# Reading a nanobody interface on NifX

Let's begin with a lysine. It sits in a loop of our target, the nitrogen fixation protein NifX from Desulfuromonadales, and it offers a binder both a backbone to pair with and a positive charge. Our binder is a nanobody, and we will compare a series of its variants. Every structure here, and every verdict on binding, comes from calculation rather than measurement.

The target sequence: MKVAFASNDKIHVNEHFGRAEQFMIWEVGPEEAGFTGVVQVKTEGDDEADRIESRCSGLADCALVYVAEIGGPAAARLVAKKIHPIKSKEREPITTVVAKLQEVLRDSPPPWLRKALLKGERPGLEA

The starting nanobody: QVQLVESGGGLVQAGGSLRLSCAASGRTFGTNYIGWFRRAPGKEREFVATISWDGRIEFYTDSVKGRFTISRDHAKNTVSLQMNSLRPEDTAVYYCAATEDEGGVTDPEKYDYWGQGTRVTVSA

Backbone model:
Amino acid sequence: MKVAFASNDKIHVNEHFGRAEQFMIWEVGPEEAGFTGVVQVKTEGDDEADRIESRCSGLADCALVYVAEIGGPAAARLVAKKIHPIKSKEREPITTVVAKLQEVLRDSPPPWLRKALLKGERPGLEA
Amino acid sequence: QVQLVESGGGLVQAGGSLRLSCAASGRTFGTNYIGWFRRAPGKEREFVATISWDGRIEFYTDSVKGRFTISRDHAKNTVSLQMNSLRPEDTAVYYCAATEDEGGVTDPEKYDYWGQGTRVTVSA
Repeated sequence: MKVAFASNDKIHVNEHFGRAEQFMIWEVGPEEAGFTGVVQVKTEGDDEADRIESRCSGLADCALVYVAEIGGPAAARLVAKKIHPIKSKEREPITTVVAKLQEVLRDSPPPWLRKALLKGERPGLEA
Repeated sequence: QVQLVESGGGLVQAGGSLRLSCAASGRTFGTNYIGWFRRAPGKEREFVATISWDGRIEFYTDSVKGRFTISRDHAKNTVSLQMNSLRPEDTAVYYCAATEDEGGVTDPEKYDYWGQGTRVTVSA
């Protein structure tokens, strides 16, 4: 599944969703994980709703997004697109978060996480 | 309906720079992303970078982030790829491509319109 991390240094989850200018994209499975790319978002001059929508649109393929902070309107928009927002510990290393996620994936993932995995496997069935 | 013409390829030494350009013409309404893929000899096409038609959202593969920059010139209807710190493994034919899709924009199968390709060779 694709997992996004709000980060300004490629190492830590350290950005507010609404302020992040880039998201680190990882492909994460139970046994394998790797950094695959970056989504960069430019929202100069936009109002808050447009900034939220642009970020949600850039993350359309992601099942999860890890952030340092997120507001209610942004979280609601992500959930509407079946993107699960997760608030991380302050400046938690991305590799630590990935390792913890993999442990959960290997050991009886909760129902909400199993649903998130299906988004990555069947994108055409979500319409 | 969309025609794409690449230019700017060539031979360059490792550590050098090139700027690729893609001129888009025809009916560009409905286009959501336009970007670059590459094919090294004996390999499949791989994603390099793509930009939303409005210029707000840029995607980069991990191996090029920080070295390559995608940009749009709205007035000239062109998309450029600035390639810095080139390495021999960047040697490939580079293709401009466009899609009307909002998702899967790093997947070459989502792209309906393709340019002819421009060759980039990076010598050691």

Numbering runs sequentially along each chain, with no antibody scheme, and our lysine is target Lys42. In the nanobody's CDR2, Arg56 pairs with its backbone and forms a salt bridge with target Asp46. Binder Glu58 meets the lysine's charge, while its neighbours Ile57 and Phe59 provide packing. Framework residues lie along a target strand, and Gly104 in CDR3 hydrogen-bonds to target Asp61.

Each round mutates the best design so far, which I'll call the parent sequence, and is compared with it.

## Round 1: R56K

We put R56K into CDR2, and computed binding goes down sharply. Arginine links target Lys42 and Asp46, whereas the lysine variant cannot be placed reliably on the target. Lysine keeps the charge, so charge alone seems insufficient in this sequence.

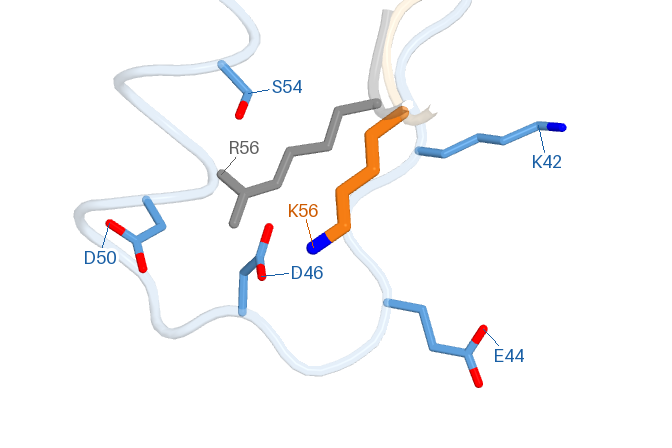
R56K is laid onto the parent's pose near target Lys42 and Asp46, with the old side chain gray, the new one orange and target residues blue. Only one of the repeated predictions is pictured each time, with dashes for its possible hydrogen bonds; the text follows the consensus of the predictions, so the two can differ.

## Round 2: I57N

Next door, I57N is predicted to bind much more weakly. Binder Ile57 rests against a target helix at Ser54, Ser57 and Gly58, and with asparagine no convincing complex emerges. A polar amide is probably costly to bury where the hydrocarbon fits.

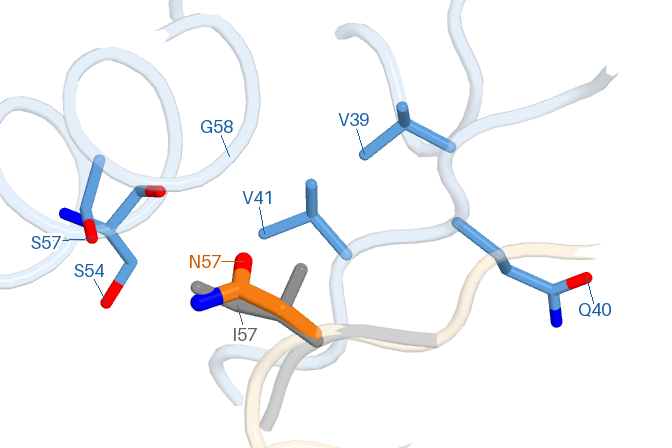
I57N is overlaid on the parent's pose beside target Ser54, Ser57 and Gly58.

## Round 3: R56N

The calculation strongly disfavors R56N. Asparagine is short and neutral, so it presumably cannot replace arginine's salt bridge to target Asp46. That remains an inference, because the variant's position on the target is uncertain.

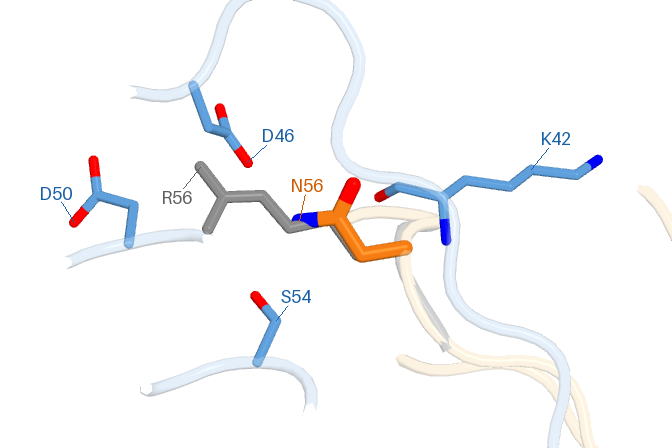
R56N is superimposed on the parent's pose near target Lys42 and Asp46.

## Round 4: R56Q

With R56Q, the nanobody is predicted to bind far worse. Glutamine reaches farther than asparagine but likewise brings no charge to target Asp46, and again we get no dependable arrangement. Our parent sequence is still the starting one.

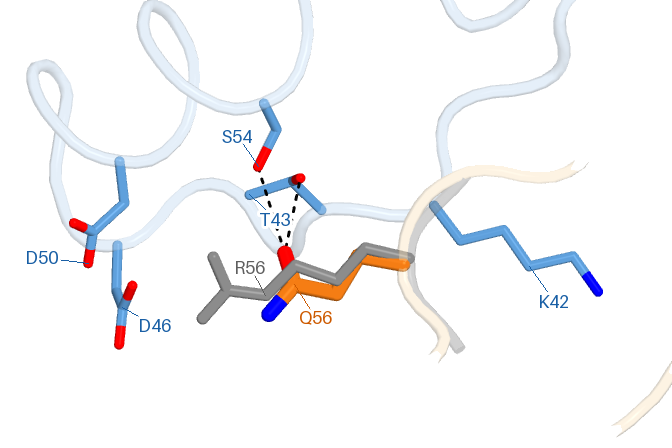
R56Q is shown with target Lys42, Thr43 and Asp46.

## Round 5: D107Y

Now we move to CDR3 with D107Y, and computed binding goes up substantially. The aspartate has no consistent partner, while the tyrosine settles against target Lys2, Arg122 and Pro123. An aromatic ring can lie against proline and the long stems of basic side chains, so this added patch probably explains the gain. Notice that nearby positive charges do not automatically call for an acid. Tyr107 joins the parent sequence.

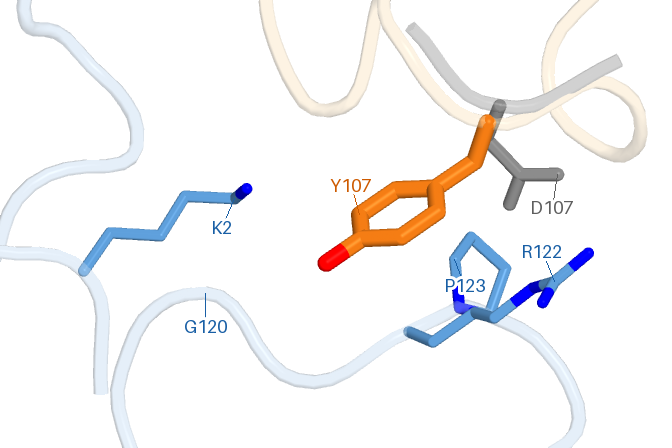
D107Y appears among target Lys2, Arg122 and Pro123.

## Round 6: E58W

Back in CDR2, E58W is predicted to be highly deleterious. Binder Glu58 pairs its backbone with target Gln40 and its carboxylate with target Lys42. The tryptophan variant finds no well-defined placement, perhaps through lost charge, added bulk or both.

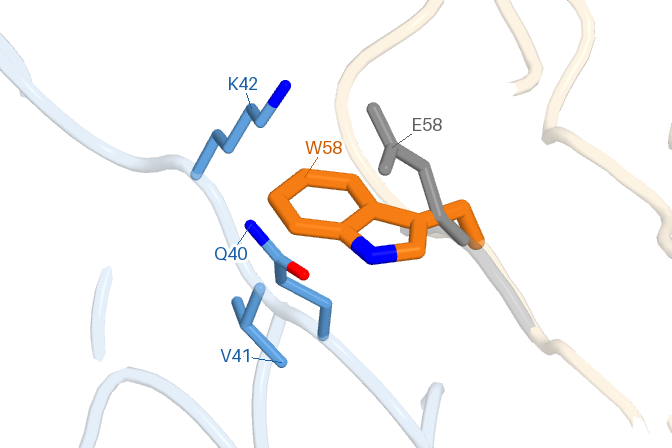
E58W is laid onto the parent's pose beside target Gln40, Val41 and Lys42.

## Round 7: R56K and D101S

Here R56K comes with D101S in CDR3, and the pair is predicted to bind more tightly. Lys56 keeps arginine's backbone hydrogen bond to target Lys42 and its salt bridge to target Asp46. Binder position 101 has no lasting contact before or after, so the contacts do not explain the gain.

Remember that R56K alone fares badly in round 1. Now Tyr107 and Ser101 are both present, which suggests that tolerance for lysine depends on the surrounding sequence. We carry both mutations forward without crediting either alone.

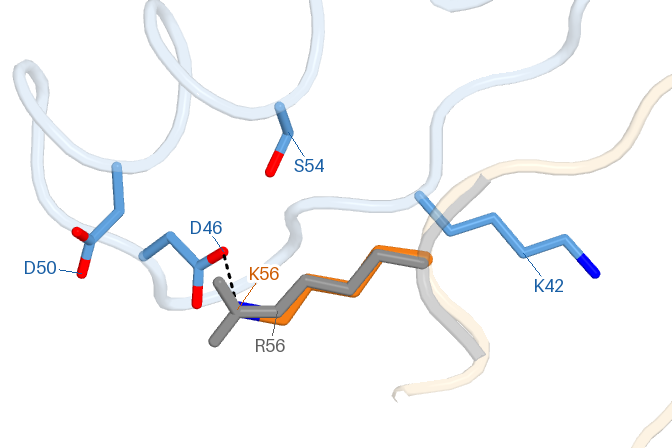
R56K is shown with target Lys42, Asp46, Asp50 and Ser54.

## Round 8: E58Q and G103L

Combining E58Q with G103L in CDR3 sends computed binding steeply down. Glutamine removes the charge facing target Lys42, and leucine adds bulk where glycine only grazes target Asp61. With no trustworthy complex to inspect, this round cannot separate their effects.

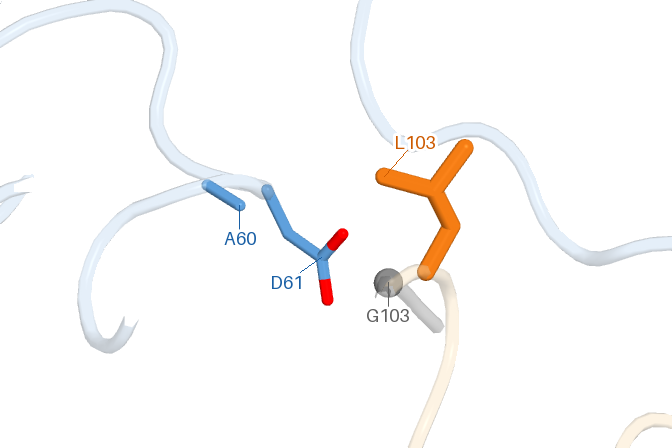
G103L is overlaid on the parent's pose near target Ala60 and Asp61.

## Round 9: E102S and P108M

The CDR3 pair E102S and P108M is heavily disfavored by the calculation. In the parent sequence, Glu102 just brushes target Ala60, as Pro108 does target Arg122, yet the variant has no settled position on NifX. Such light contacts hardly account for that, although a change in loop shape might.

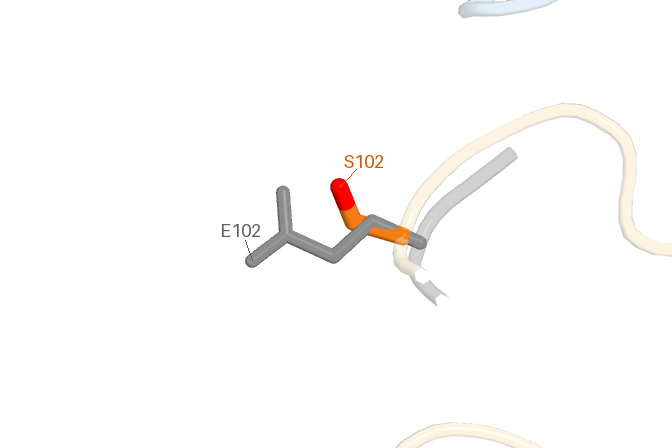
E102S is shown with no target residue close enough to be drawn.

## Round 10: I57Y

The I57Y variant is predicted to bind much worse. Isoleucine's fit against the target helix gives way to an uncertain complex. Tyrosine may simply be too large for the space beside target Ser54 and Gly58.

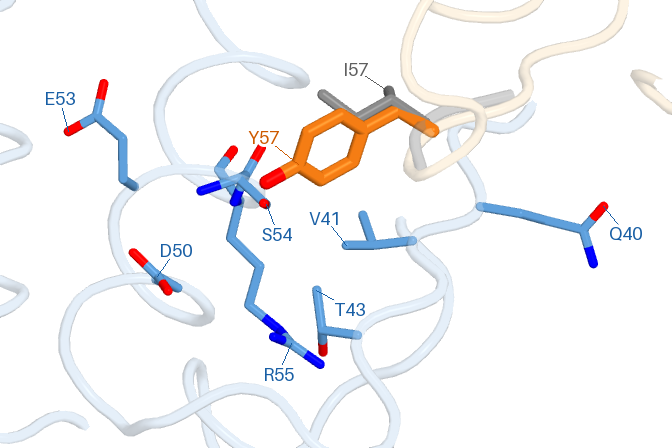
I57Y is superimposed on the parent's pose near target Val41, Glu53 and Ser54.

## Round 11: K56L and F59V

When we make K56L and F59V together, computed binding goes down a long way. Leucine cannot form a salt bridge with target Asp46, and valine offers less surface than the phenylalanine lying on target Val39 and Gly58. Either loss could matter, and the model gives no reliable arrangement to help us choose.

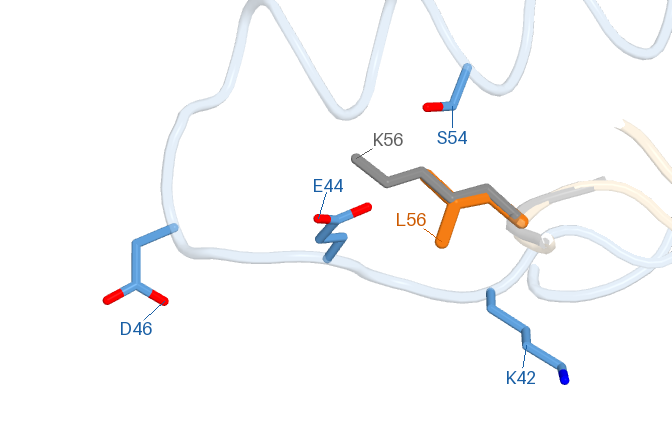
K56L appears with target Lys42, Glu44 and Asp46.

## Round 12: E102S

On its own, E102S is predicted to be strongly deleterious. Glutamate skims target Ala60, and serine skims target Ser57 and Ala60, which leaves the loss unexplained. We do learn that this mutation is costly even without P108M, so Glu102 stays.

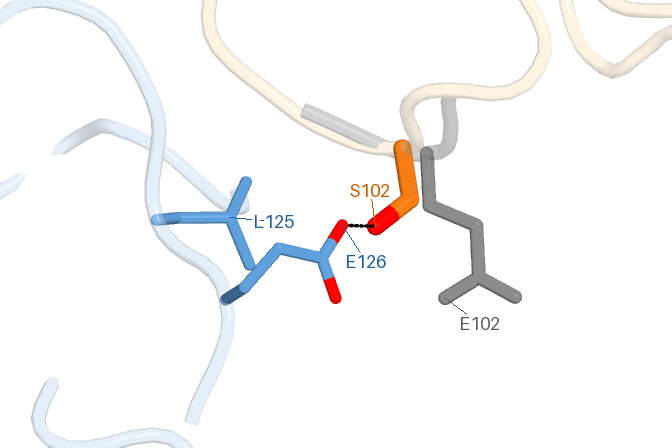
E102S is shown with target Leu125 and Glu126.

## Round 13: Y33L and I57L

With Y33L in CDR1 and I57L in CDR2, the design is predicted to bind far more weakly. Binder position 33 loses its faint touch on target Ser57. Binder Leu57 keeps the helix contacts and adds target Val41, while framework Lys65 gains packing against target Gln40. So extra contacts need not mean a better design. Tyr33 might support the binding loops, or isoleucine's branching might fit better, but we cannot tell which.

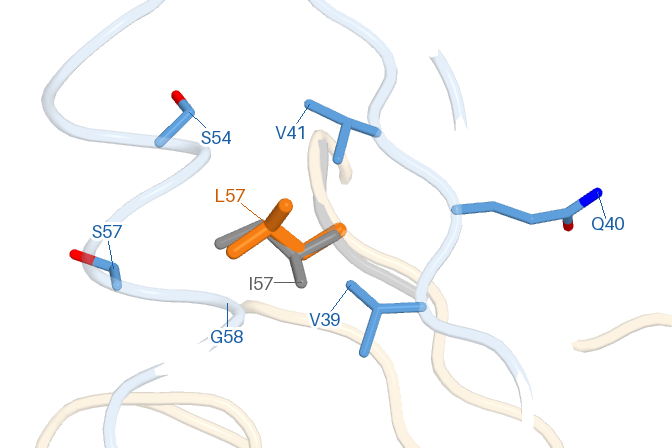
I57L appears among target Val41, Ser54, Ser57 and Gly58.

## Round 14: G103T

The calculation favors G103T. Glycine lightly touches target Asp61, and threonine lightly touches both Ala60 and Asp61. That difference explains little, though a branched side chain may steady CDR3 where glycine leaves it flexible. Thr103 enters the parent sequence.

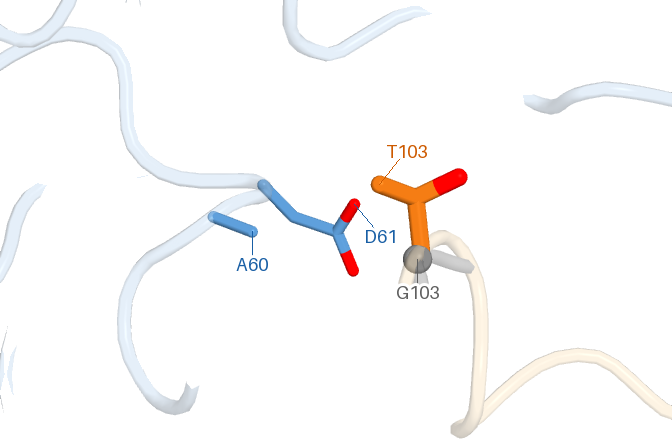
G103T is shown beside target Ala60 and Asp61.

## Round 15: E58Q

We make E58Q by itself, and computed binding goes down sharply. Glutamate pairs with the backbone of target Gln40, leans on target Lys42 and forms a salt bridge with it. Glutamine has nearly the same shape, yet yields no credible complex. Together with E58W, this points to the negative charge as the likely requirement, and we keep Glu58.

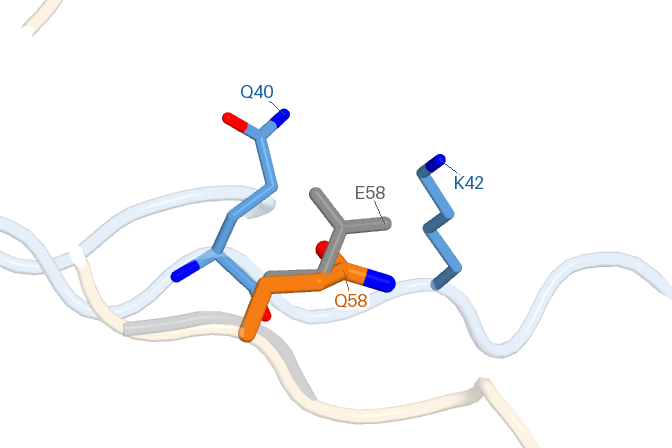
E58Q is laid onto the parent's pose beside target Gln40 and Lys42.

## What NifX asks of a binder

The best design overall is the one from round 14. It carries R56K, D101S, G103T and D107Y, has a confidently modelled interface, and is predicted to bind far better than the start.

Its sequence: QVQLVESGGGLVQAGGSLRLSCAASGRTFGTNYIGWFRRAPGKEREFVATISWDGKIEFYTDSVKGRFTISRDHAKNTVSLQMNSLRPEDTAVYYCAATESETGVTYPEKYDYWGQGTRVTVSA

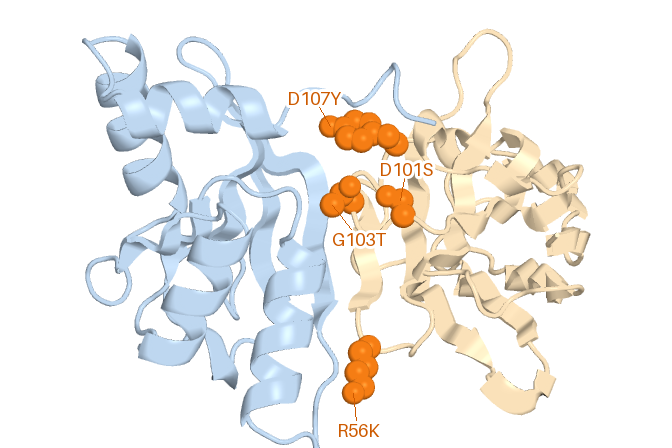
The whole final complex is shown with the target pale blue, the binder pale orange and the side chains that differ from the start as orange spheres.

So what should you take away? The predictions favor a binder whose CDR2 and adjoining framework pair with the target's backbone. Binder positions 56, 58, 60 and 62 meet target Lys42, Gln40, Val38 and Thr36, respectively. Along that stretch, they favor a positive side chain at 56 facing target Asp46, with lysine succeeding only in the later background, and glutamate at 58 facing target Lys42. Isoleucine at 57 suits the target helix, and binder Phe59 is retained, though never tested alone.

In CDR3, the predictions favor threonine at 103, glutamate at 102 despite its slight contact, and above all tyrosine at 107 against target Lys2, Arg122 and Pro123. In the final model, binder Glu109 also forms a salt bridge with target Arg122, and binder Lys110 rests on target Pro123.

What they disfavor is removing the charge at binder position 56, 58 or 102, or putting a small polar side chain or a bulky aromatic one at 57.